The surface this binder covers is mostly helical, with neighbouring loops and strands, and it mixes exposed hydrophobic side chains with several acidic ones. It belongs to an SRPBCC domain-containing protein from a Leptospiraceae bacterium. All the structures and binding effects here come from computation, not measurement.

Target sequence: MEKSQTLFRRADEIKDIEHVITVRASIVDAFEALTVPAIMDEWGGGPARVQARPNGRYSLWDGDVVGTVKEVEYPRLIVHSFREISWDDAYLDSIVTWTLEETERGTRITLQHTGLPTRRLREIHDEMWAESFLGPLKVHLEGS

Starting minibinder, 63 residues: MFSFIRWAKNFLRFLWLNRSNPSEAAEELRAIRIKRLEEYQREYYDDPEFREIYEEIQRLLAA

Backbone model:
Amino acid sequence: MEKSQTLFRRADEIKDIEHVITVRASIVDAFEALTVPAIMDEWGGGPARVQARPNGRYSLWDGDVVGTVKEVEYPRLIVHSFREISWDDAYLDSIVTWTLEETERGTRITLQHTGLPTRRLREIHDEMWAESFLGPLKVHLEGS
Amino acid sequence: MFSFIRWAKNFLRFLWLNRSNPSEAAEELRAIRIKRLEEYQREYYDDPEFREIYEEIQRLLAA
């Protein structure tokens, strides 16, 4: 069914995903929980592969999600591409940006996911990030 | 599309990792994911791989 949204031309009407969480853990612990495969395997990001350097491999959940690392600024930034292996080949890879900032009580983690090809995929991934990734990550980082 | 099999495996692992003395945050997340599991059961229970994982989740929740 054609939607009235097809009459809009502004990219800002298809909003990117952003999540901000705080964790009671050091910035180094948070960064490693996002980039060290053995740790990611512990909390639920795995089986993972992450080579935290430009052009390094990135994958989650035994290759269901794959990408390439684009940028790393230890321990504050990692940027990687993102696609589910099941996506239509016509879809371009999306981009995920992780920004970490020290706070008085721990670390603020900001996830930004841009370039998702459809509103439906954006809505699905918004829920996926919260329930299957960030929630378990926070539980892990704060559970000791 | 996000795989419902992957979602279920992820939840099973989460329950296993947090089975002993779960934090308040872990209990809160579990409650949210149980509601999502009910939605997935209604849609995917006839998939034998999903059904097997679902039954294992139920065994952990019952323990």
């Amino acid at each position: 069914m054609e939607k009235s949204q097809t009459l809009f031309r502004r990219a800002d009407e298809i909003k990117d995903i952003e999540h901000v969480i705080t964790v009671r853990a050091s910035i180094v612990d948070a960064f490693e929980a996002l980039t060290v495969p053995a740790i990611m395997d512990e909390w639920g990001g795995g089986p993972a592969r992450v080579q935290a350097r430009p052009n390094g491999r990135y994958s989650l959940w035994d290759g269901d999600v794959v990408g390439t690392v684009k940028e790393v600024e230890y321990p504050r930034l990692i940027v990687h591409s993102f696609r589910e292996i099941s996506w239509d080949d016509a879809y371009l890879d999306s981009i995920v940006t992780w920004t970490l900032e020290e706070t008085e009580r721990g670390t603020r983690i900001t996830l930004q996911h841009t370039g998702l090809p459809t509103r439906r995929l954006r809505e699905i991934h918004d829920e996926m990030w919260a329930e299957s990734f960030l929630g378990p990550l926070k539980v892990h980082l704060e559970g000791s | 599309m996000f795989s419902f099999i992957r979602w279920a495996k992820n939840f099973l692992r989460f329950l296993w990792l947090n089975r002993s003395n779960p934090s308040e945050a872990a209990e809160e997340l579990r409650a949210i994911r149980i509601k999502r599991l009910e939605e997935y059961q209604r849609e995917y229970y006839d998939d034998p791989e999903f059904r097997e994982i679902y039954e294992e989740i139920q065994r952990l929740l019952a323990a």

At the start, the binder's N-terminal loop lies against target Ile124 and Met128, and its first helix runs past target Trp61 and Ser132 to Pro136 and Val139. Its second helix returns toward target Glu127 and Glu131. Each mutant is built on the running best.

The first mutant combines Phe2 to Arg with Arg33 to Asn, and its engagement with the target likely remains about steady. In the N-terminal loop, Arg2 gives up the ring's contacts with target Ile124 and Met128 and a backbone hydrogen bond to Glu84. In helix 2, Asn33 loses a hydrogen bond to target Ser132. The contacts don't explain why this costs so little. The starting design stays.

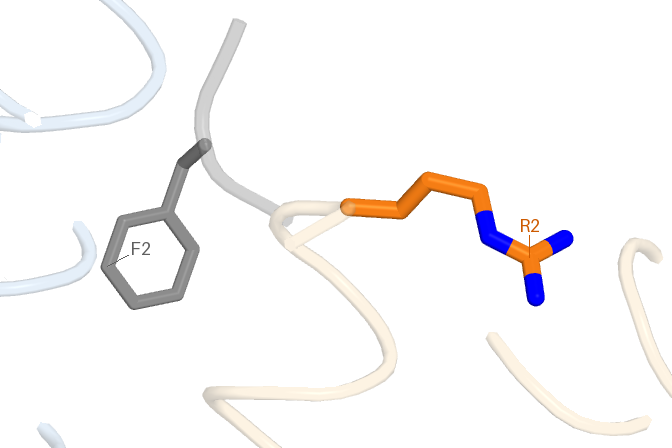
Phe2 to Arg, with the old binder laid onto the new pose, the old side chain gray and the new one orange; target residues, blue in other close-ups, are too distant to draw. The close-ups each come from a single predicted structure, whose polar contacts are dashed; the text follows the consensus of the predictions, so the two can differ.

Next come Phe2 to Leu, Arg6 to Lys, Asn10 to Gln and Ile32 to Lys, and predicted affinity is reduced. Leu2 and Lys32 make no lasting contact. In helix 1, Lys6 keeps a salt bridge to target Glu84 but loses the one to Asp64 and the contact with Trp61, while Gln10 still hydrogen-bonds to target Ser132. No single replacement can be blamed.

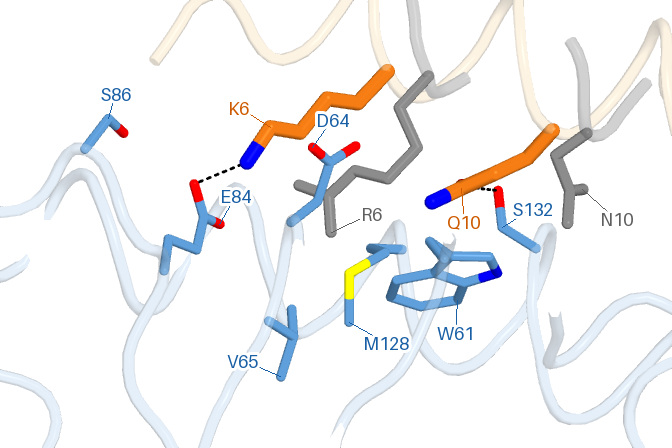
Arg6 to Lys and Asn10 to Gln, with target Trp61, Asp64, Glu84 and Ser132.

With Asn10 to Pro and Asn18 to Ser, modelled binding is far down against the running best. Asn10 hydrogen-bonds to the target backbone at Gly44 and Ser132, and Asn18 grazes target Val139. The mutant cannot be placed reliably. Proline plausibly disrupts helix 1, though Ser18 may contribute.

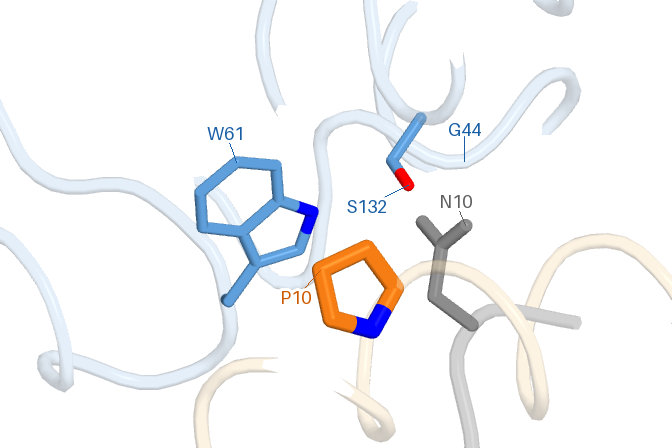
Asn10 to Pro, with target Gly44, Trp61 and Ser132.

In the Ala25 to Leu mutant, predicted recognition of the target is improved. Alanine in helix 2 hardly reaches target Val139, whereas leucine rests against both Val139 and Lys138, probably covering nonpolar surface that a methyl group leaves open. Leu25 is carried forward.

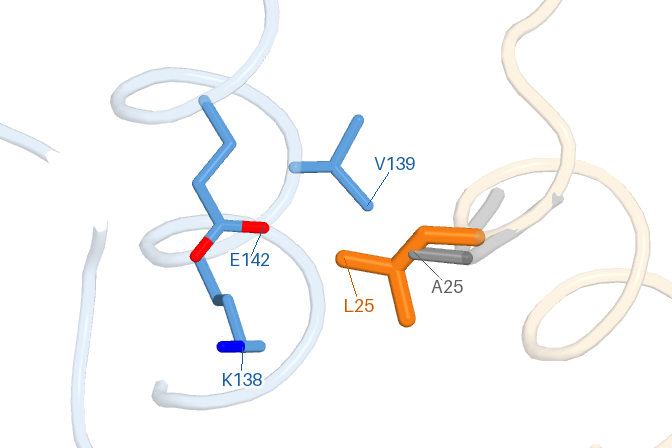
Ala25 to Leu, with target Lys138, Val139 and Glu142.

Upon Met1 to Gly and Arg33 to Met, the complex is expected to form far more readily. Both positions only skim the target before and after, so the benefit may be indirect. Binder Arg6 and Trp7 now meet target Met128, and Trp7 hydrogen-bonds to target Glu131, although some other contacts lapse. Both replacements are kept.

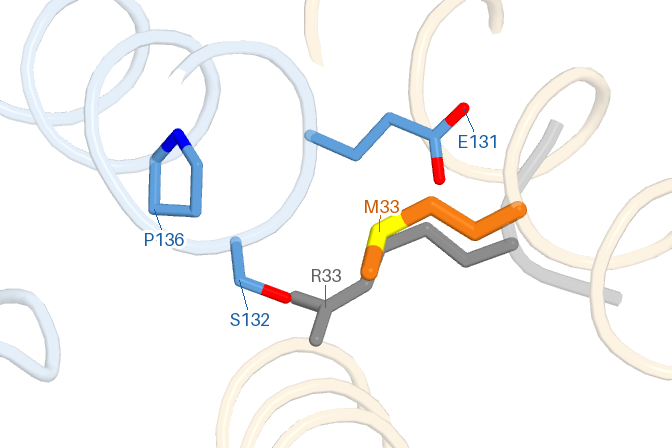
Arg33 to Met, with target Glu131, Ser132 and Pro136.

Introduced together, Gly1 to Ile, Trp7 to Lys, Phe14 to Trp and Leu17 to Trp are a large predicted setback. Ile1 holds nothing. Along helix 1, Lys7 trades the hydrogen bond to target Glu131 for a salt bridge to Glu127, Trp14 loses target Val139, and Trp17 loses target Trp43 while bonding to the Asp41 backbone. The new polar contacts apparently don't repay the lost hydrophobic fit.

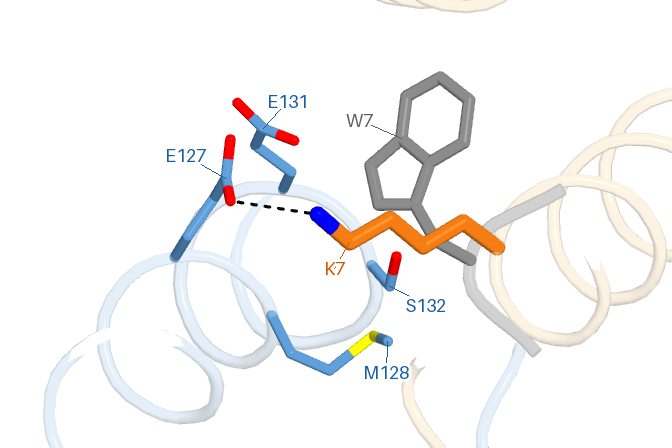
Trp7 to Lys, with target Glu127, Met128, Glu131 and Ser132.

With Arg6 to Lys alone, engagement likely fades. Arginine lies against target Trp61 and Met128 and pairs with Asp64, while lysine leaves them all for Glu84. The charge is conserved, so the loss seems to concern where the side chain settles in this background.

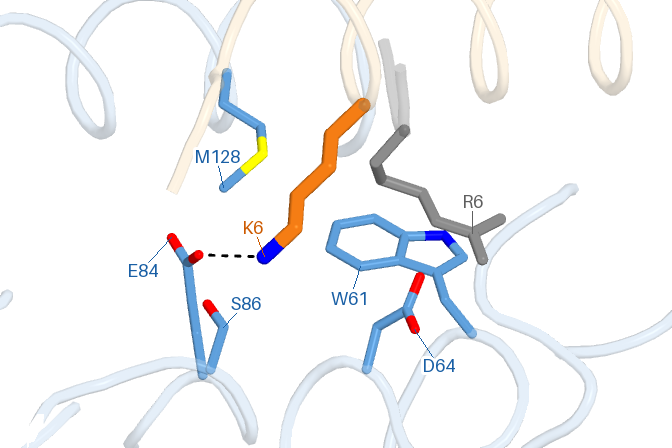
Arg6 to Lys, with target Trp61, Asp64, Glu84 and Met128.

After Phe14 to Leu and Tyr44 to Met, computed affinity is sharply reduced. Phenylalanine spans target Pro136 and Val139, but leucine reaches only Pro136, and binder Trp7 loses target Met128 and Glu131. Binder position 44 is off the interface either way, making Leu14 the likelier cause.

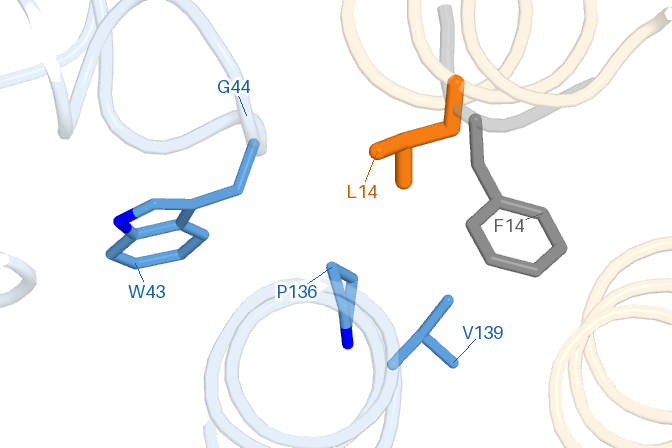
Phe14 to Leu, with target Trp43, Gly44, Pro136 and Val139.

Arg6 to Tyr, Trp7 to Tyr, Leu17 to Tyr and Met33 to Gln put predicted binding far below the running best. Each new side chain makes a hydrogen bond, but the salt bridge to target Asp64 and the contact with target Trp43 disappear. Hydrogen bonds must compete with water, which may make this a poor exchange.

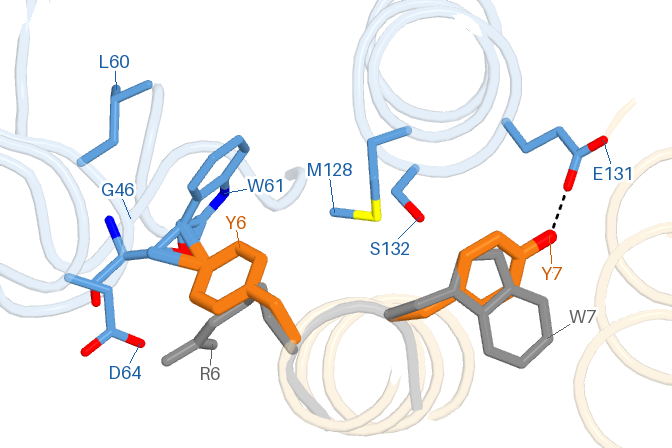
Arg6 to Tyr and Trp7 to Tyr, with target Trp61, Asp64, Met128 and Glu131.

Upon Tyr45 to Pro, the modelled complex forms less readily. Neither residue in this binder loop holds the target, yet the pose shifts, separating Arg6 from target Asp64 and breaking Trp7's bond to target Glu131. Proline's restricted backbone may alter how the helices sit.

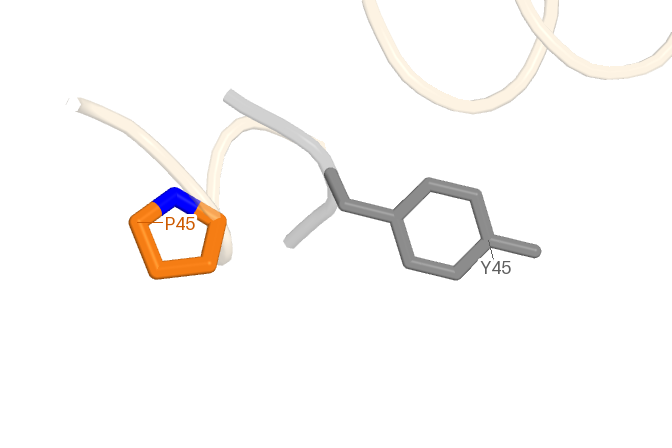
Tyr45 to Pro, with no target residue near enough to draw.

On its own, Phe14 to Met is a major setback for predicted binding. Methionine merely brushes target Pro136 and loses Val139. Hydrophobicity alone seems insufficient here, and the flat, rigid ring probably supplies the fit.

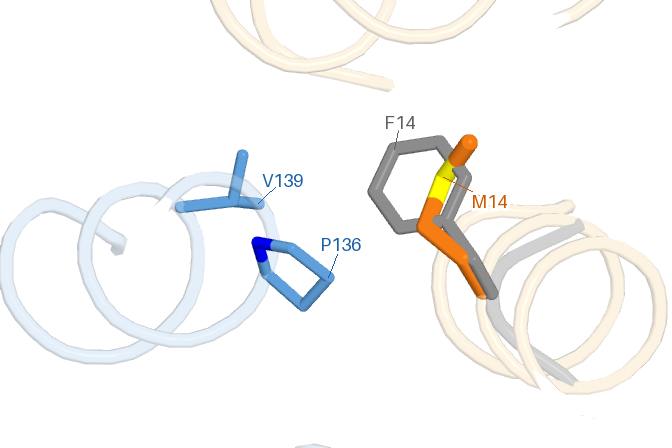
Phe14 to Met, with target Pro136 and Val139.

The Phe2 to Met mutant's engagement likely weakens. In the running best, Phe2 nestles among target Trp61, Val65, His125 and Met128, with a backbone hydrogen bond to Glu84. Methionine sustains none of this. Since the first mutant tolerates losing the ring, its value may depend on the surrounding sequence.

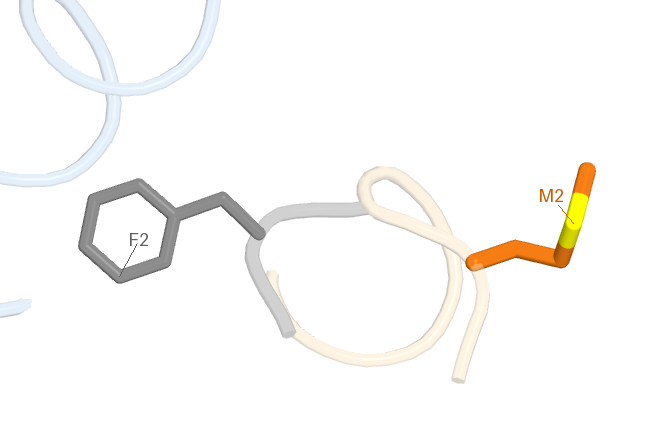
Phe2 to Met, with the old binder laid onto the new pose and no target residue near enough to draw.

After Phe14 to Leu, Leu25 to Met, Leu29 to Phe and Arg36 to Asn, predicted affinity is greatly reduced. The original hydrophobic residues cover target Gly135, Pro136, Lys138 and Val139, and Arg36 forms salt bridges with target Glu127 and Glu131. The mutant's placement is too uncertain to read new contacts, though the result fits the earlier losses of Phe14.

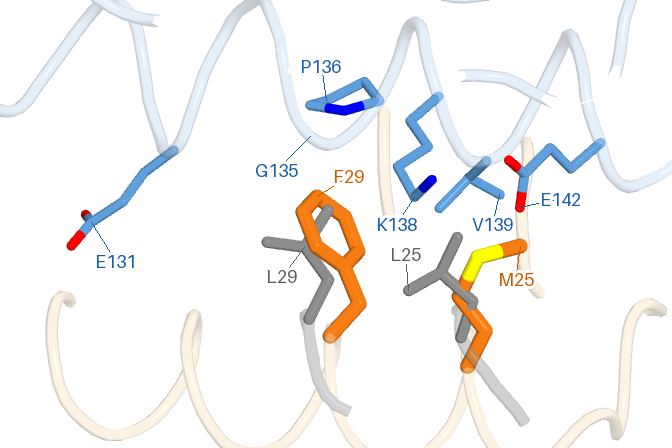
Leu29 to Phe and Leu25 to Met, laid onto the earlier design's pose, with target Gly135, Pro136, Lys138 and Val139.

In the mutant with Arg6 to Lys, Asn10 to Leu, Leu29 to Tyr and Glu55 to Asp, computed recognition is improved. Tyr29 keeps leucine's contacts with target Gly135 and Pro136, adds Val139, and hydrogen-bonds to the Glu131 backbone. Leu10 sets a nonpolar side chain against target Trp61 and Ser132, where asparagine sat. Lys6 retains target Trp61 and Asp64 this time, and Asp55 in helix 3 is off the interface. Tyr29 and Leu10 are plausible contributors, but neither is isolated. All four are carried forward.

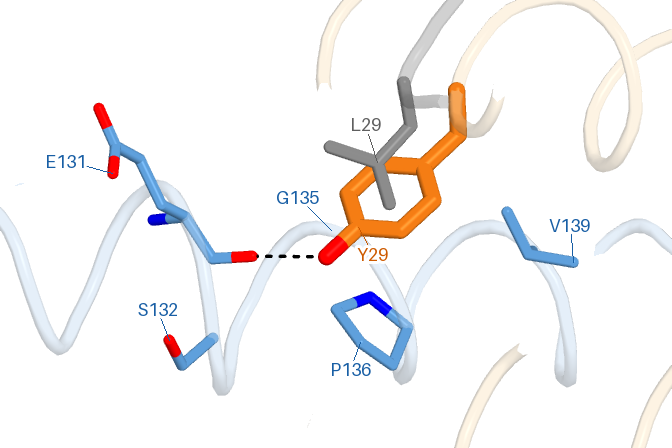
Leu29 to Tyr, with target Glu131, Gly135, Pro136 and Val139.

With Asn18 to Leu, modelled binding is far down. Asn18 in helix 1 has only a glancing contact with target Val139, and the mutant has no dependable pose, so the contacts leave this unexplained.

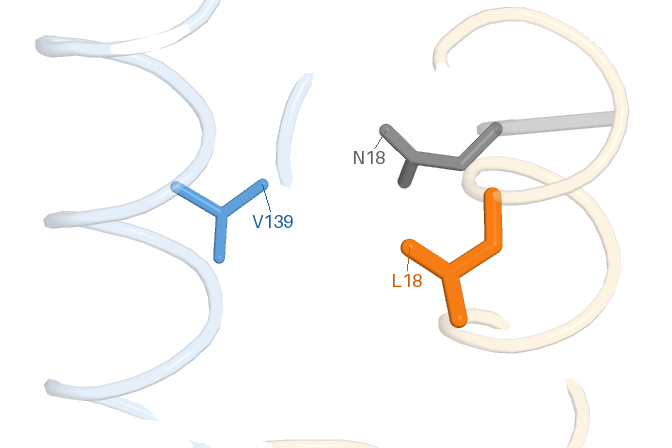
Asn18 to Leu, with target Val139.

In the Tyr29 to Asp mutant, predicted recognition is far poorer. The ring covering target Gly135, Pro136 and Val139 is gone, and the new arrangement is uncertain. A short carboxylate probably suits neither that nonpolar patch nor nearby target Glu131.

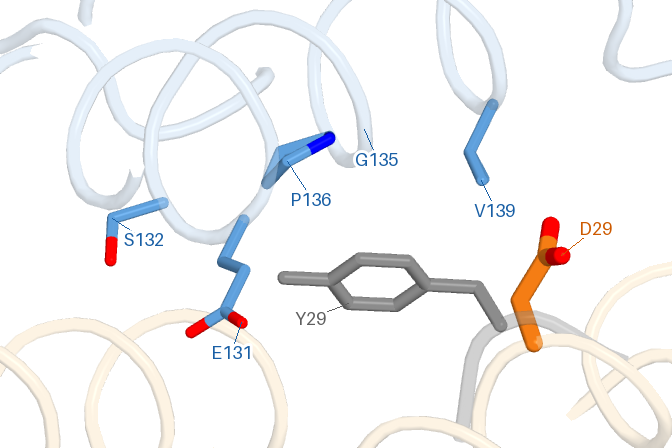
Tyr29 to Asp, laid onto the earlier design's pose, with target Glu131, Gly135, Pro136 and Val139.

Upon Ile5 to Val and Glu27 to Arg, the complex is expected to form about as readily. Neither position, in helix 1 and helix 2 respectively, keeps contact with the target before or after, and the replacements are not retained.

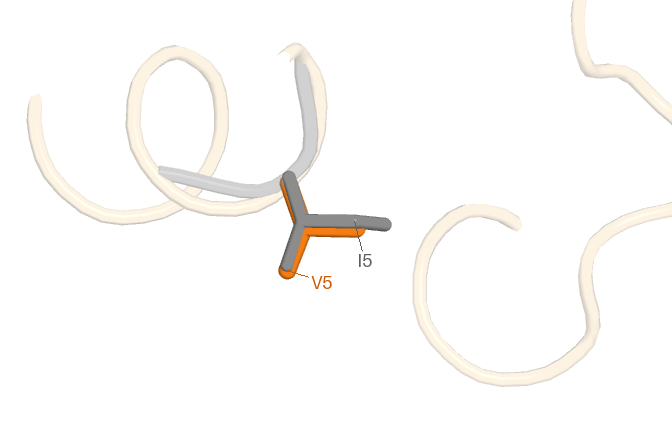
Ile5 to Val, with no target residue near enough to draw.

The best design overall carries Met1 to Gly, Arg6 to Lys, Asn10 to Leu, Ala25 to Leu, Leu29 to Tyr, Arg33 to Met and Glu55 to Asp. It is predicted to bind far better than the start, with a confidently modelled interface.

Final sequence: GFSFIKWAKLFLRFLWLNRSNPSELAEEYRAIMIKRLEEYQREYYDDPEFREIYDEIQRLLAA

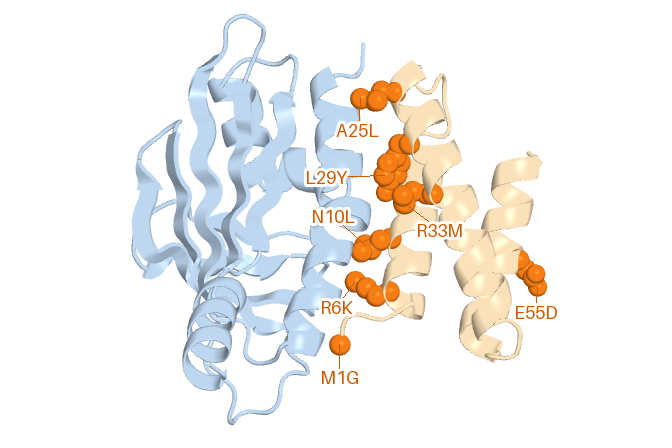
The whole final complex, with the target pale blue, the binder pale orange and side chains that differ from the start as orange spheres.

For this target, the predictions favor close hydrophobic coverage around its Pro136 and Val139. On the binder, that means phenylalanine at 14, leucine at 25, and a tyrosine at 29 that also bonds to the target backbone. Binder Leu10 and Leu17 extend the coverage to target Trp61 and Trp43, and Phe2 covers target Met128. The acidic residues get complementary partners: a cation at binder position 6 that reaches both target Asp64 and Trp61, Arg36 for target Glu127 and Glu131, and Trp7 as a hydrogen-bond donor to Glu131. Binder Gly1 and Met33 are favored as a pair.

The predictions argue against replacing binder Phe14 or Asn18, putting aspartate at 29, introducing proline at 10 or 45, and trading fitted nonpolar contacts for extra polar ones.